The starting design was a 66-residue minibinder that laid two helices against bacterial small ribosomal subunit protein uS2.

Target sequence: MAAPVVTMAQLLEAGAHFGHQTHRWNPRMKPYIFGDRNGVHIIDLSQTVPLFARALDFVRQTAAHGGKVLFVGTKRQAQDPIAEAARRSGQHFVNHRWLGGMLTNWKTISGSIKRFKTLEEQLQGDTHGFTKKEVLQMTRERDKFEASLGGIRDMGGLPDVMFVVDVNKEELAIKEANTLGIPVIAVLDTNTDPSGIAFPVPANDDASRAIRLYCDAVADAVLAGRQGGAAARGEDLGARDEPPAEEALAGAAA

Starting binder: MSKEEREALRAKLLEQVVSYHLQISANYYFYQPNKGNPKYSKEAYEARWDELVFKMNEKYAQLMAA

In silico complex, binder last:
């Protein structure tokens, strides 16, 4: 199955071309912006379209081979779109706070996830073996785990690709992914450092409509990959005579 | 106006925003290799850039209001 196409019209309508209005742009973003005349930075979406297409195709291929996608976005405008996109695509997310070592210290995080699941089971069942004070403490601990670990409770291991909204806010997550050789797809606004980003997506990282557009596109790419991967393994999805992929989709073929 | 008319207006405005963005890109990439050529002045480039950005922002504002 082919990755979704995000058009220049969709990106422009969402406001993806608006850079930050300050002179605090990062010079490393110069290749992706049209000048800074009169303090105006416009992100060159003619570059963004093919760059995002490459990123979405990588997501599709990763998902087709059963790979895991981690959606990361802790800024207020990204929190819900990140979680919604990850859940819709059966993938994983961090949308409230990145804990140091979430990837680089996965053994410790795995232990915390086990504790979280144990608390969930204990609180879901009969609590006669616990005092009211103990149940209250367990409930508070479970709620704390849900905020930080709920999005990765079923990840079961390291992700194969990470999608990031707001490079500046998620610097630690990106550093951890790079340490582990996990490719990063990131939305790069004019004030960001593109270093360490395997799949740059030069675009506005603040407009709510734009963030939702990116998250939905990545989720759709995951779903396209999972559907194609199941078909390639000969699993019955109810389809018999699937049309052959066109050669224009050669980048999506395994 | 009707729902269909509003949708048609929005589509037309969006096409215009796309067109201006593409013209900004074309103007930028045409000028870069021609810097220093007296036929293609920096002042003319900057004037056209200002005009295109103004028009794009004007159509975008109309799109958001439609």
């Amino acid at each position: 199955m082919a990755a979704p196409v995000v058009t220049m019209a969709q990106l422009l309508e969402a406001g993806a071309h608006f850079g930050h209005q300050t002179h605090r742009w990062n010079p490393r973003m110069k290749p992706y912006i049209f000048g800074d005349r009169n303090g105006v930075h416009i992100i060159d979406l003619s570059q963004t379209v093919p760059l995002f297409a490459r990123a979405l195709d990588f997501v599709r291929q990763t998902a087709a081979h059963g790979g895991k996608v981690l959606f990361v976005g802790t800024k207020r405008q990204a929190q819900d779109p990140i979680a919604e996109a990850a859940r819709r695509s059966g993938q994983h997310f961090v949308n409230h706070r990145w804990l140091g070592g979430m990837l680089t210290n996965w053994k410790t995080i795995s232990g915390s996830i086990k504790r979280f699941k144990t608390l969930e089971e204990q609180l879901q069942g009969d609590t006669h073996g616990f005092t009211k004070k103990e149940v209250l403490q367990m409930t508070r601990e479970r709620d704390k785990f849900e905020a930080s670990l709920g999005g990765i409770r079923d990840m079961g291991g390291l992700p194969d690709v990470m999608f990031v909204v707001d490079v500046n806010k998620e610097e630690l997550a990106i550093k951890e992914a790079n340490t582990l050789g996990i490719p990063v797809i990131a939305v790069l606004d004019t004030n960001t450092d593109p270093s360490g980003i395997a799949f740059p997506v030069p675009a506005n990282d603040d407009a709510s409509r734009a963030i939702r557009l990116y998250c939905d596109a990545v989720a759709d790419a995951v779903l396209a990959g999972r559907q194609g991967g199941a078909a390639a393994r000969g699993e019955d999805l109810g389809a018999r005579d699937e049309p052959p992929a066109e050669e224009a989709l050669a980048g999506a073929a395994a | 106006m009707s729902k269909e008319e509003r949708e048609a207006l929005r589509a037309k405005l969006l096409e215009q925003v796309v067109s201006y963005h593409l013209q900004i890109s074309a103007n930028y990439y045409f000028y870069q290799p021609n810097k220093g050529n007296p036929k293609y002045s920096k002042e003319a480039y900057e004037a056209r850039w200002d005009e295109l950005v103004f028009k794009m922002n004007e159509k975008y504002a109309q799109l958001m209001a439609a």

Helix 1 ran from the target's M8, A9, L12 and E13 across to F34 and D44, while helix 2 covered its H17, F18, R37 and I42. Nothing here was measured in the lab: the structures and the effects on binding are all computational predictions. Each trial mutated the incumbent, meaning the best design up to that point.

## Trial 1: Y60N

Y60N was a large predicted setback. Binder Y60 had rested against target E13, H17 and F18 and hydrogen-bonded to the E13 backbone, whereas the variant could not be placed reliably. Asparagine probably lacked the reach and ring surface to cover that patch.

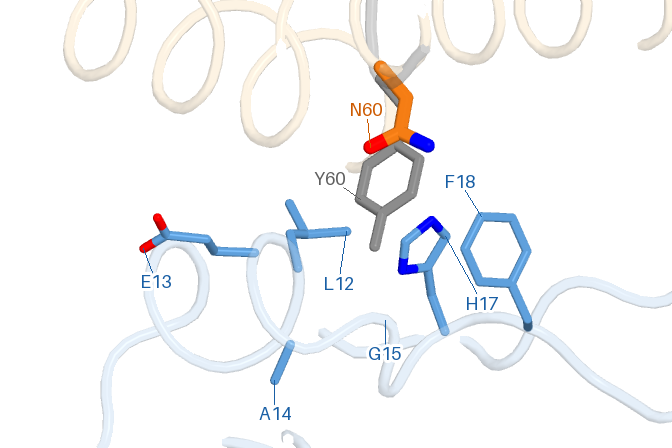
Y60N overlaid on the earlier pose, with the old side chain gray, the new one orange, and target residues including E13, H17 and F18 blue. These views use one predicted model apiece and draw its polar contacts as dashes; the discussion ignores those that don't recur across predictions.

## Trial 2: K12E, H21Y, W49F

The model said K12E, H21Y and W49F together greatly weakened the interface. Binder H21 had touched target M8, L12 and L45 and hydrogen-bonded to the L45 backbone, while binder W49 had leaned on target R37 and I42. Binder K12 had no stable partner. No trustworthy pose emerged, and no single mutation could be blamed.

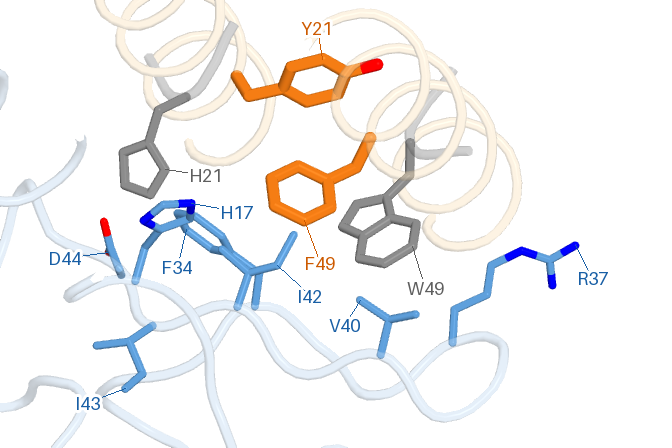
H21Y and W49F on the earlier pose, near target H17, F34, R37 and I42.

## Trial 3: H21Y, W49F

H21Y plus W49F was a steep predicted regression from the incumbent, again without a dependable pose. K12E was therefore not needed for the loss. The pair enlarged one interface ring and shrank another, but the result did not show how either would behave alone or in other company.

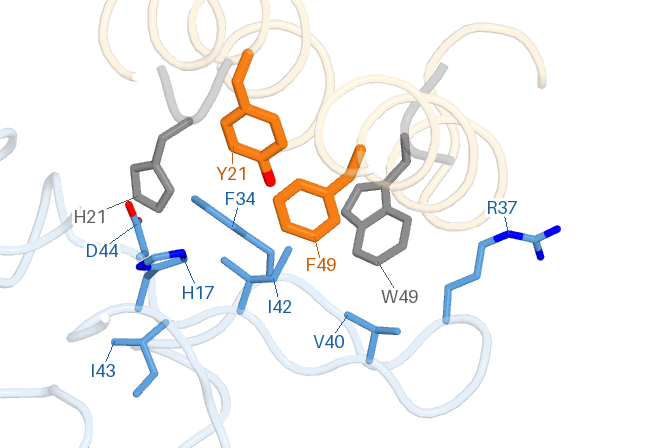
H21Y and W49F superimposed on the earlier pose, beside target F34, R37, I42 and I43.

## Trial 4: S25A

For S25A, the computed verdict was a major setback. Binder S25 had sat against target F34, and removing just its hydroxyl left the binding mode uncertain. The serine had shown no hydrogen bond to the target, so the contacts did not explain a loss this large.

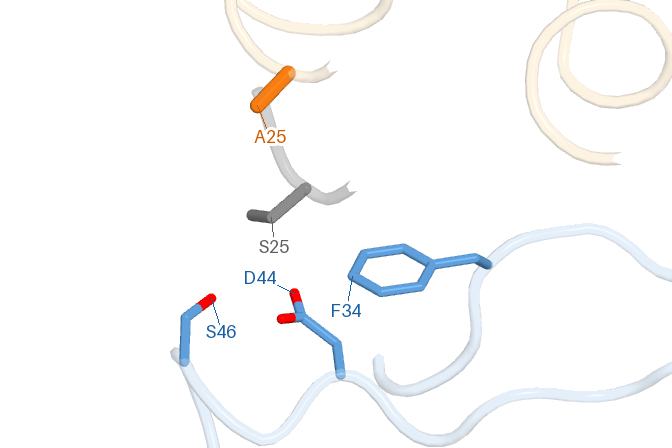
S25A on the earlier pose, with target F34, D44 and S46.

## Trial 5: L14V

L14V was modelled as weakening the interface severely. Binder L14 had lain against A9 and E13 on a target helix, and the variant had no convincing placement. Valine is shorter and less comfortable in a helix, so lost reach or helix stability may have been responsible.

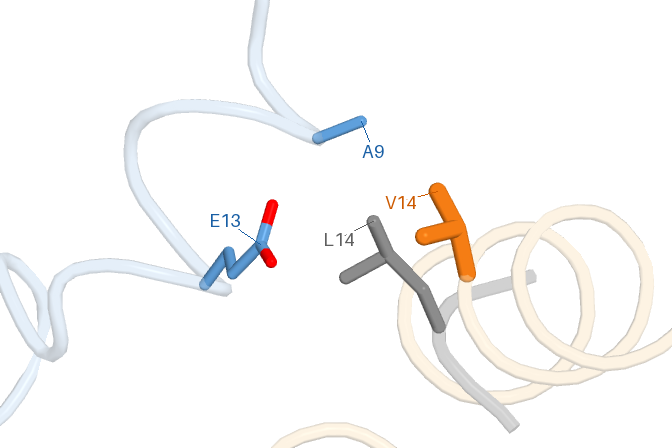
L14V beside target A9 and E13.

## Trial 6: S25F, W49Q

S25F with W49Q fell far behind the incumbent in the prediction, and no reliable complex emerged. A bulky ring replaced the serine next to target F34, and a polar amide replaced the indole on target R37 and I42. Crowding and lost packing were both plausible causes.

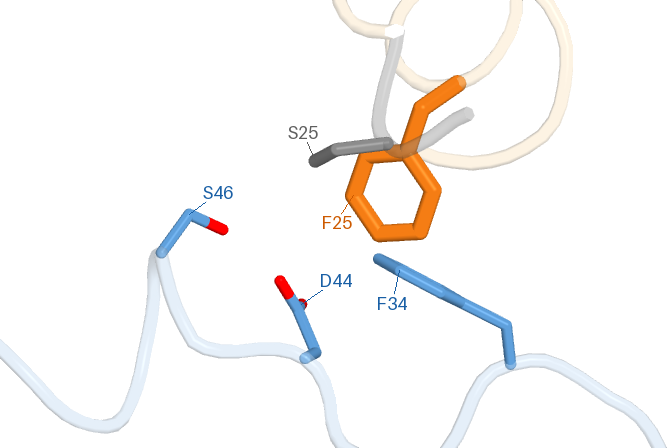
S25F on the earlier pose, near target F34, D44 and S46.

## Trial 7: R10Y, D50T, M64Q

R10Y, D50T and M64Q amounted to a large predicted setback. Binder R10 and D50 had formed salt bridges with target E13 and R37, respectively, while binder M64 only grazed target E13 and R209. Removing both charges may have been why the pose became uncertain, though the mutations were not separated.

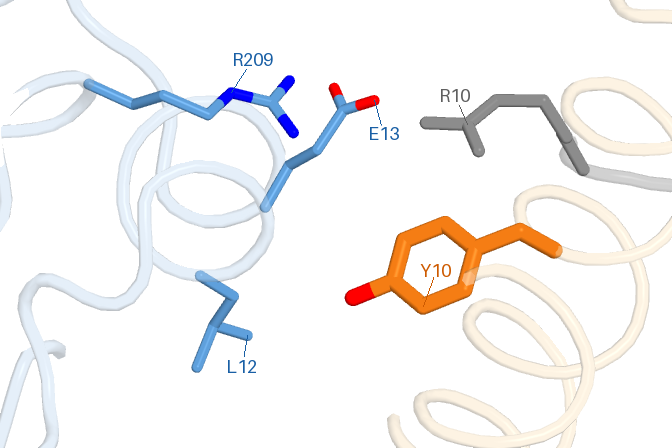
R10Y on the earlier pose, with target L12, E13 and R209.

## Trial 8: W49Q

By the model's account, W49Q alone made the interface much weaker. The tryptophan had covered target R37 and I42, and the glutamine variant could not be positioned with confidence. This suggested that the site preferred a broad, mostly nonpolar face to a flexible amide.

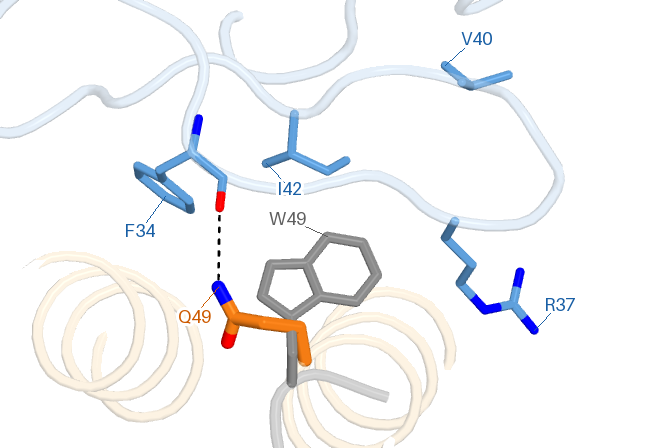
W49Q among target F34, R37, V40 and I42.

## Trial 9: S25A, Y28H

S25A with Y28H was a large computed regression, so the starting design remained the incumbent. Both original residues had contacted target F34, and the variant's placement was unreliable. Since S25A had been very damaging alone, this said little about histidine at binder position 28.

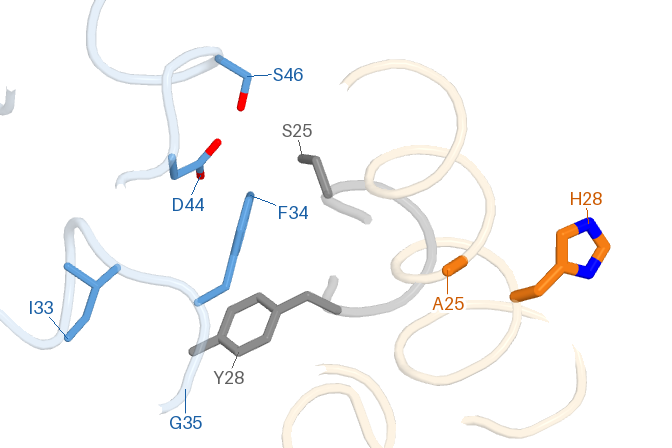
Y28H and S25A on the earlier pose, near target I33, F34, G35 and D44.

## Trial 10: E46D, W49F

E46D with W49F was a predicted improvement, and both were carried forward. Binder E46 had touched target R37, but the shorter D46 held no consistent contact. Binder F49 settled against target F34, where the tryptophan had used R37 and I42.

The smaller ring may have found a better fit with an aromatic partner. However, W49F had also appeared in losing combinations and was never tried alone, so the credit belonged to the pair.

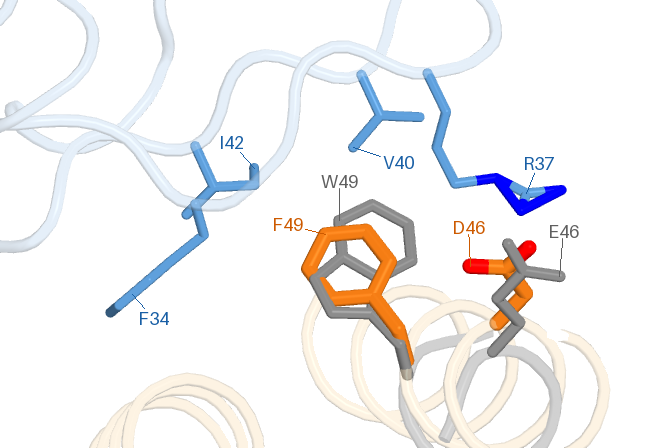
W49F and E46D with target F34, R37, V40 and I42.

## Trial 11: H21Y, S41T, Y60H

The model had H21Y, S41T and Y60H strengthening the interface, and all three joined the incumbent. Binder Y21 kept the histidine's contacts with target M8, L12, F34 and L45, added H17 and I42, and hydrogen-bonded to the backbone of I43 as well as L45. Binder H60 gave up packing against target E13 and H17, stayed on F18, and bonded to the L12 backbone in addition to that of E13. Binder loop position 41 had no lasting contact before or after.

Elsewhere, binder L63 reached target E13, while binder L14, V17 and L22 lost their packing with target A9, L12 and M8, respectively. The extra backbone hydrogen bonds plausibly outweighed those losses. H21Y and W49F had fared badly together in trial 3, so the accompanying mutations evidently mattered.

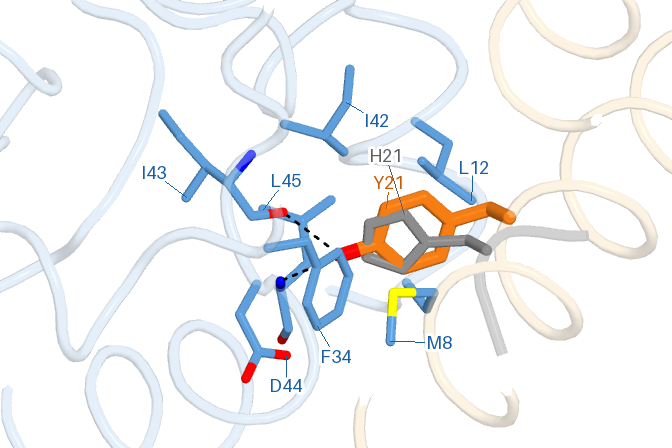
H21Y surrounded by target M8, L12, F34, I42, I43 and L45.

## Trial 12: Y21H, S25V, M64E

Y21H, S25V and M64E gave a predicted regression from the incumbent. Binder H21 lost target H17, I42 and the I43 hydrogen bond, although binder L14, V17 and L22 regained their packing. Binder V25 added target S46 to its F34 contact, and binder E64 turned simple packing with target R209 into a salt bridge.

Meanwhile, binder F49 lost a contact with target G35, and binder H60 lost its bond to the target's E13 backbone. The gains apparently did not compensate for the missing backbone bonds.

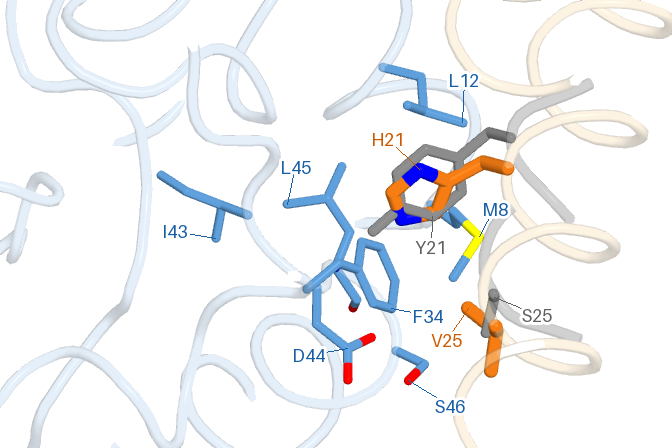
Y21H and S25V near target M8, F34, I43, L45 and S46.

## Trial 13: D50S, H60N

D50S plus H60N came out as a computed setback. Binder S50 lost the salt bridge to target R37, and binder N60 kept target F18 but neither backbone bond to L12 or E13. Binder F49 gained target I42, while binder D46, L63 and M64 lost contacts they had acquired with target R37, E13 and R209. Either mutation could have contributed, though asparagine at position 60 had already done poorly in trial 1.

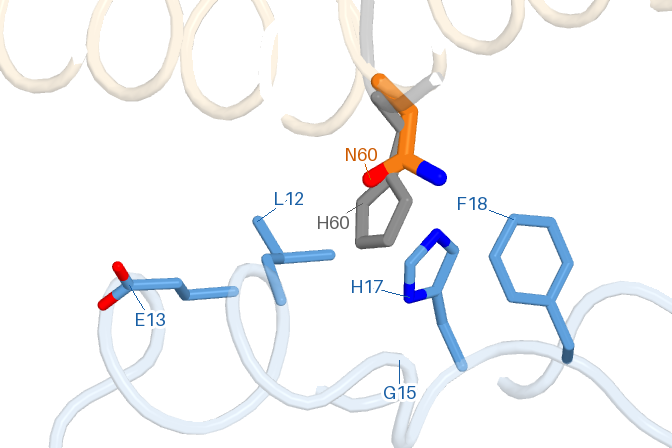
H60N with target L12, E13, H17 and F18.

## Trial 14: L14F, Y21F

L14F and Y21F sharply weakened the modelled interface, leaving no credible pose. Binder Y21 had hydrogen-bonded to the target backbone at I43 and L45, which a phenylalanine side chain cannot do. That was a likely cause, but replacing binder L14 with a bulkier ring beside target E13 could also have hurt.

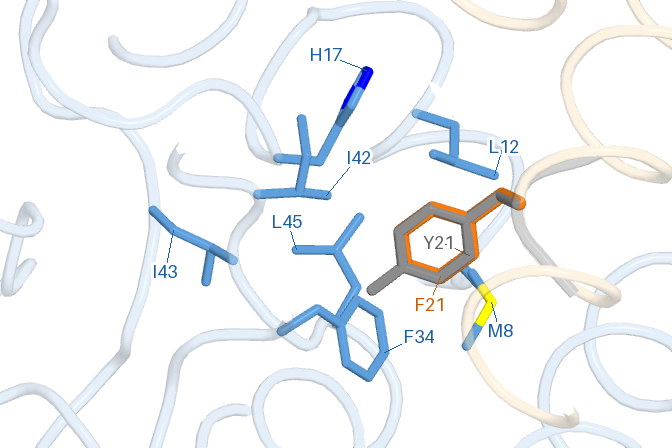
Y21F among target M8, L12, H17, F34, I43 and L45.

## Trial 15: V17R, V18F

V17R with V18F was predicted to be far worse than the incumbent. Binder V17 had only brushed target L12, while binder V18 had fitted against target A9 and L12. With no dependable pose to inspect, one possible reading was that this nonpolar patch could not accommodate the added bulk or charge.

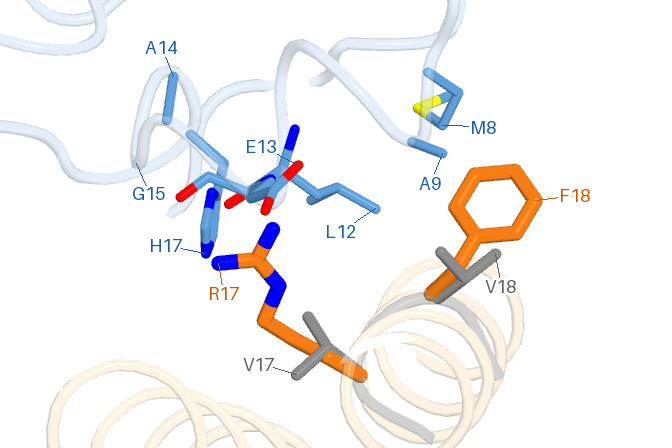
V18F and V17R on the earlier pose, near target M8, A9, L12 and E13.

## Trial 16: P33A

P33A was a predicted improvement and was kept. Neither residue at this helix 1 position made steady contact with the target, so the effect was presumably indirect, perhaps because alanine eased proline's backbone constraint. Binder F49 gained target D36 and I42, and binder D50 traded its salt bridge with target R37 for a backbone hydrogen bond. Binder Y21 lost target I42, and binder D46 lost target R37. These mixed changes did not clearly explain the gain.

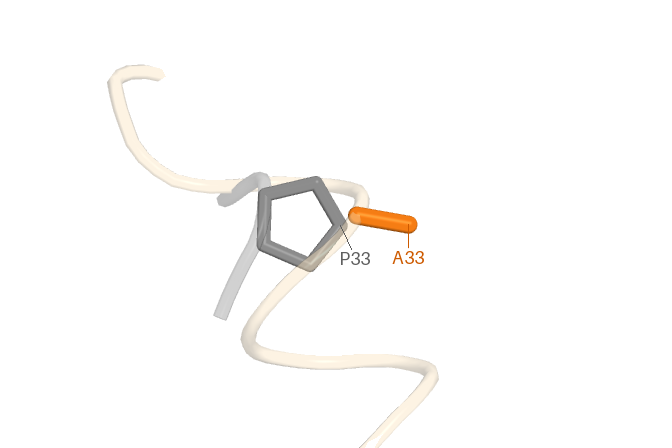
P33A, with no target residue close enough to be drawn.

## The best design and what the target wants

The trial 16 design was the best overall, carrying H21Y, P33A, S41T, E46D, W49F and Y60H. It was predicted to be far better than the start, with a confidently modelled interface.

Final binder: MSKEEREALRAKLLEQVVSYYLQISANYYFYQANKGNPKYTKEAYDARFDELVFKMNEKHAQLMAA

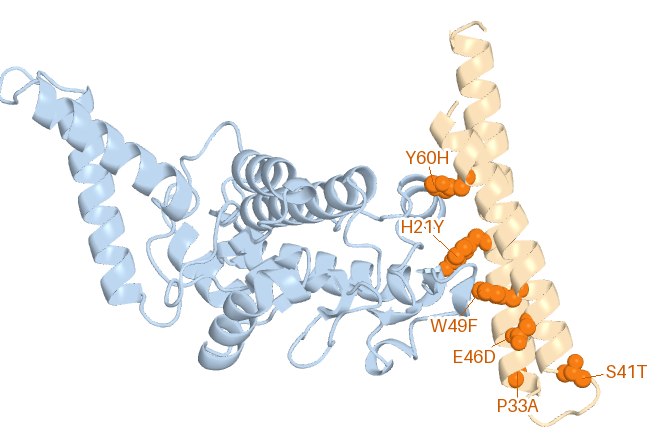
The whole final complex, with the target pale blue, the binder pale orange, and side chains that differ from the start as orange spheres.

The predictions favored rings that both pack and hydrogen-bond to the target backbone: binder Y21 at target I43 and L45, and binder H60 at target L12 and E13, beside F18. They also favored phenylalanine at binder position 49, alongside D46, to cover target F34 through D36 and I42. These arrived in combinations and are safest kept together, whereas alanine at binder position 33 helped as a single mutation.

Around that core, the favored design retained binder L14 and V18 against the target's A9–E13 stretch, and binder I24, S25, Y28 and Y29 around target F34. Binder R10 faced target E13, and binder D50 faced target R37.

The predictions argued most directly against asparagine at binder position 60, glutamine at 49, alanine at 25 and valine at 14. On the weaker evidence of combined mutations, they also discouraged removing the Y21 hydroxyl, neutralizing R10 and D50, or adding bulk at binder positions 14, 17, 18 and 25.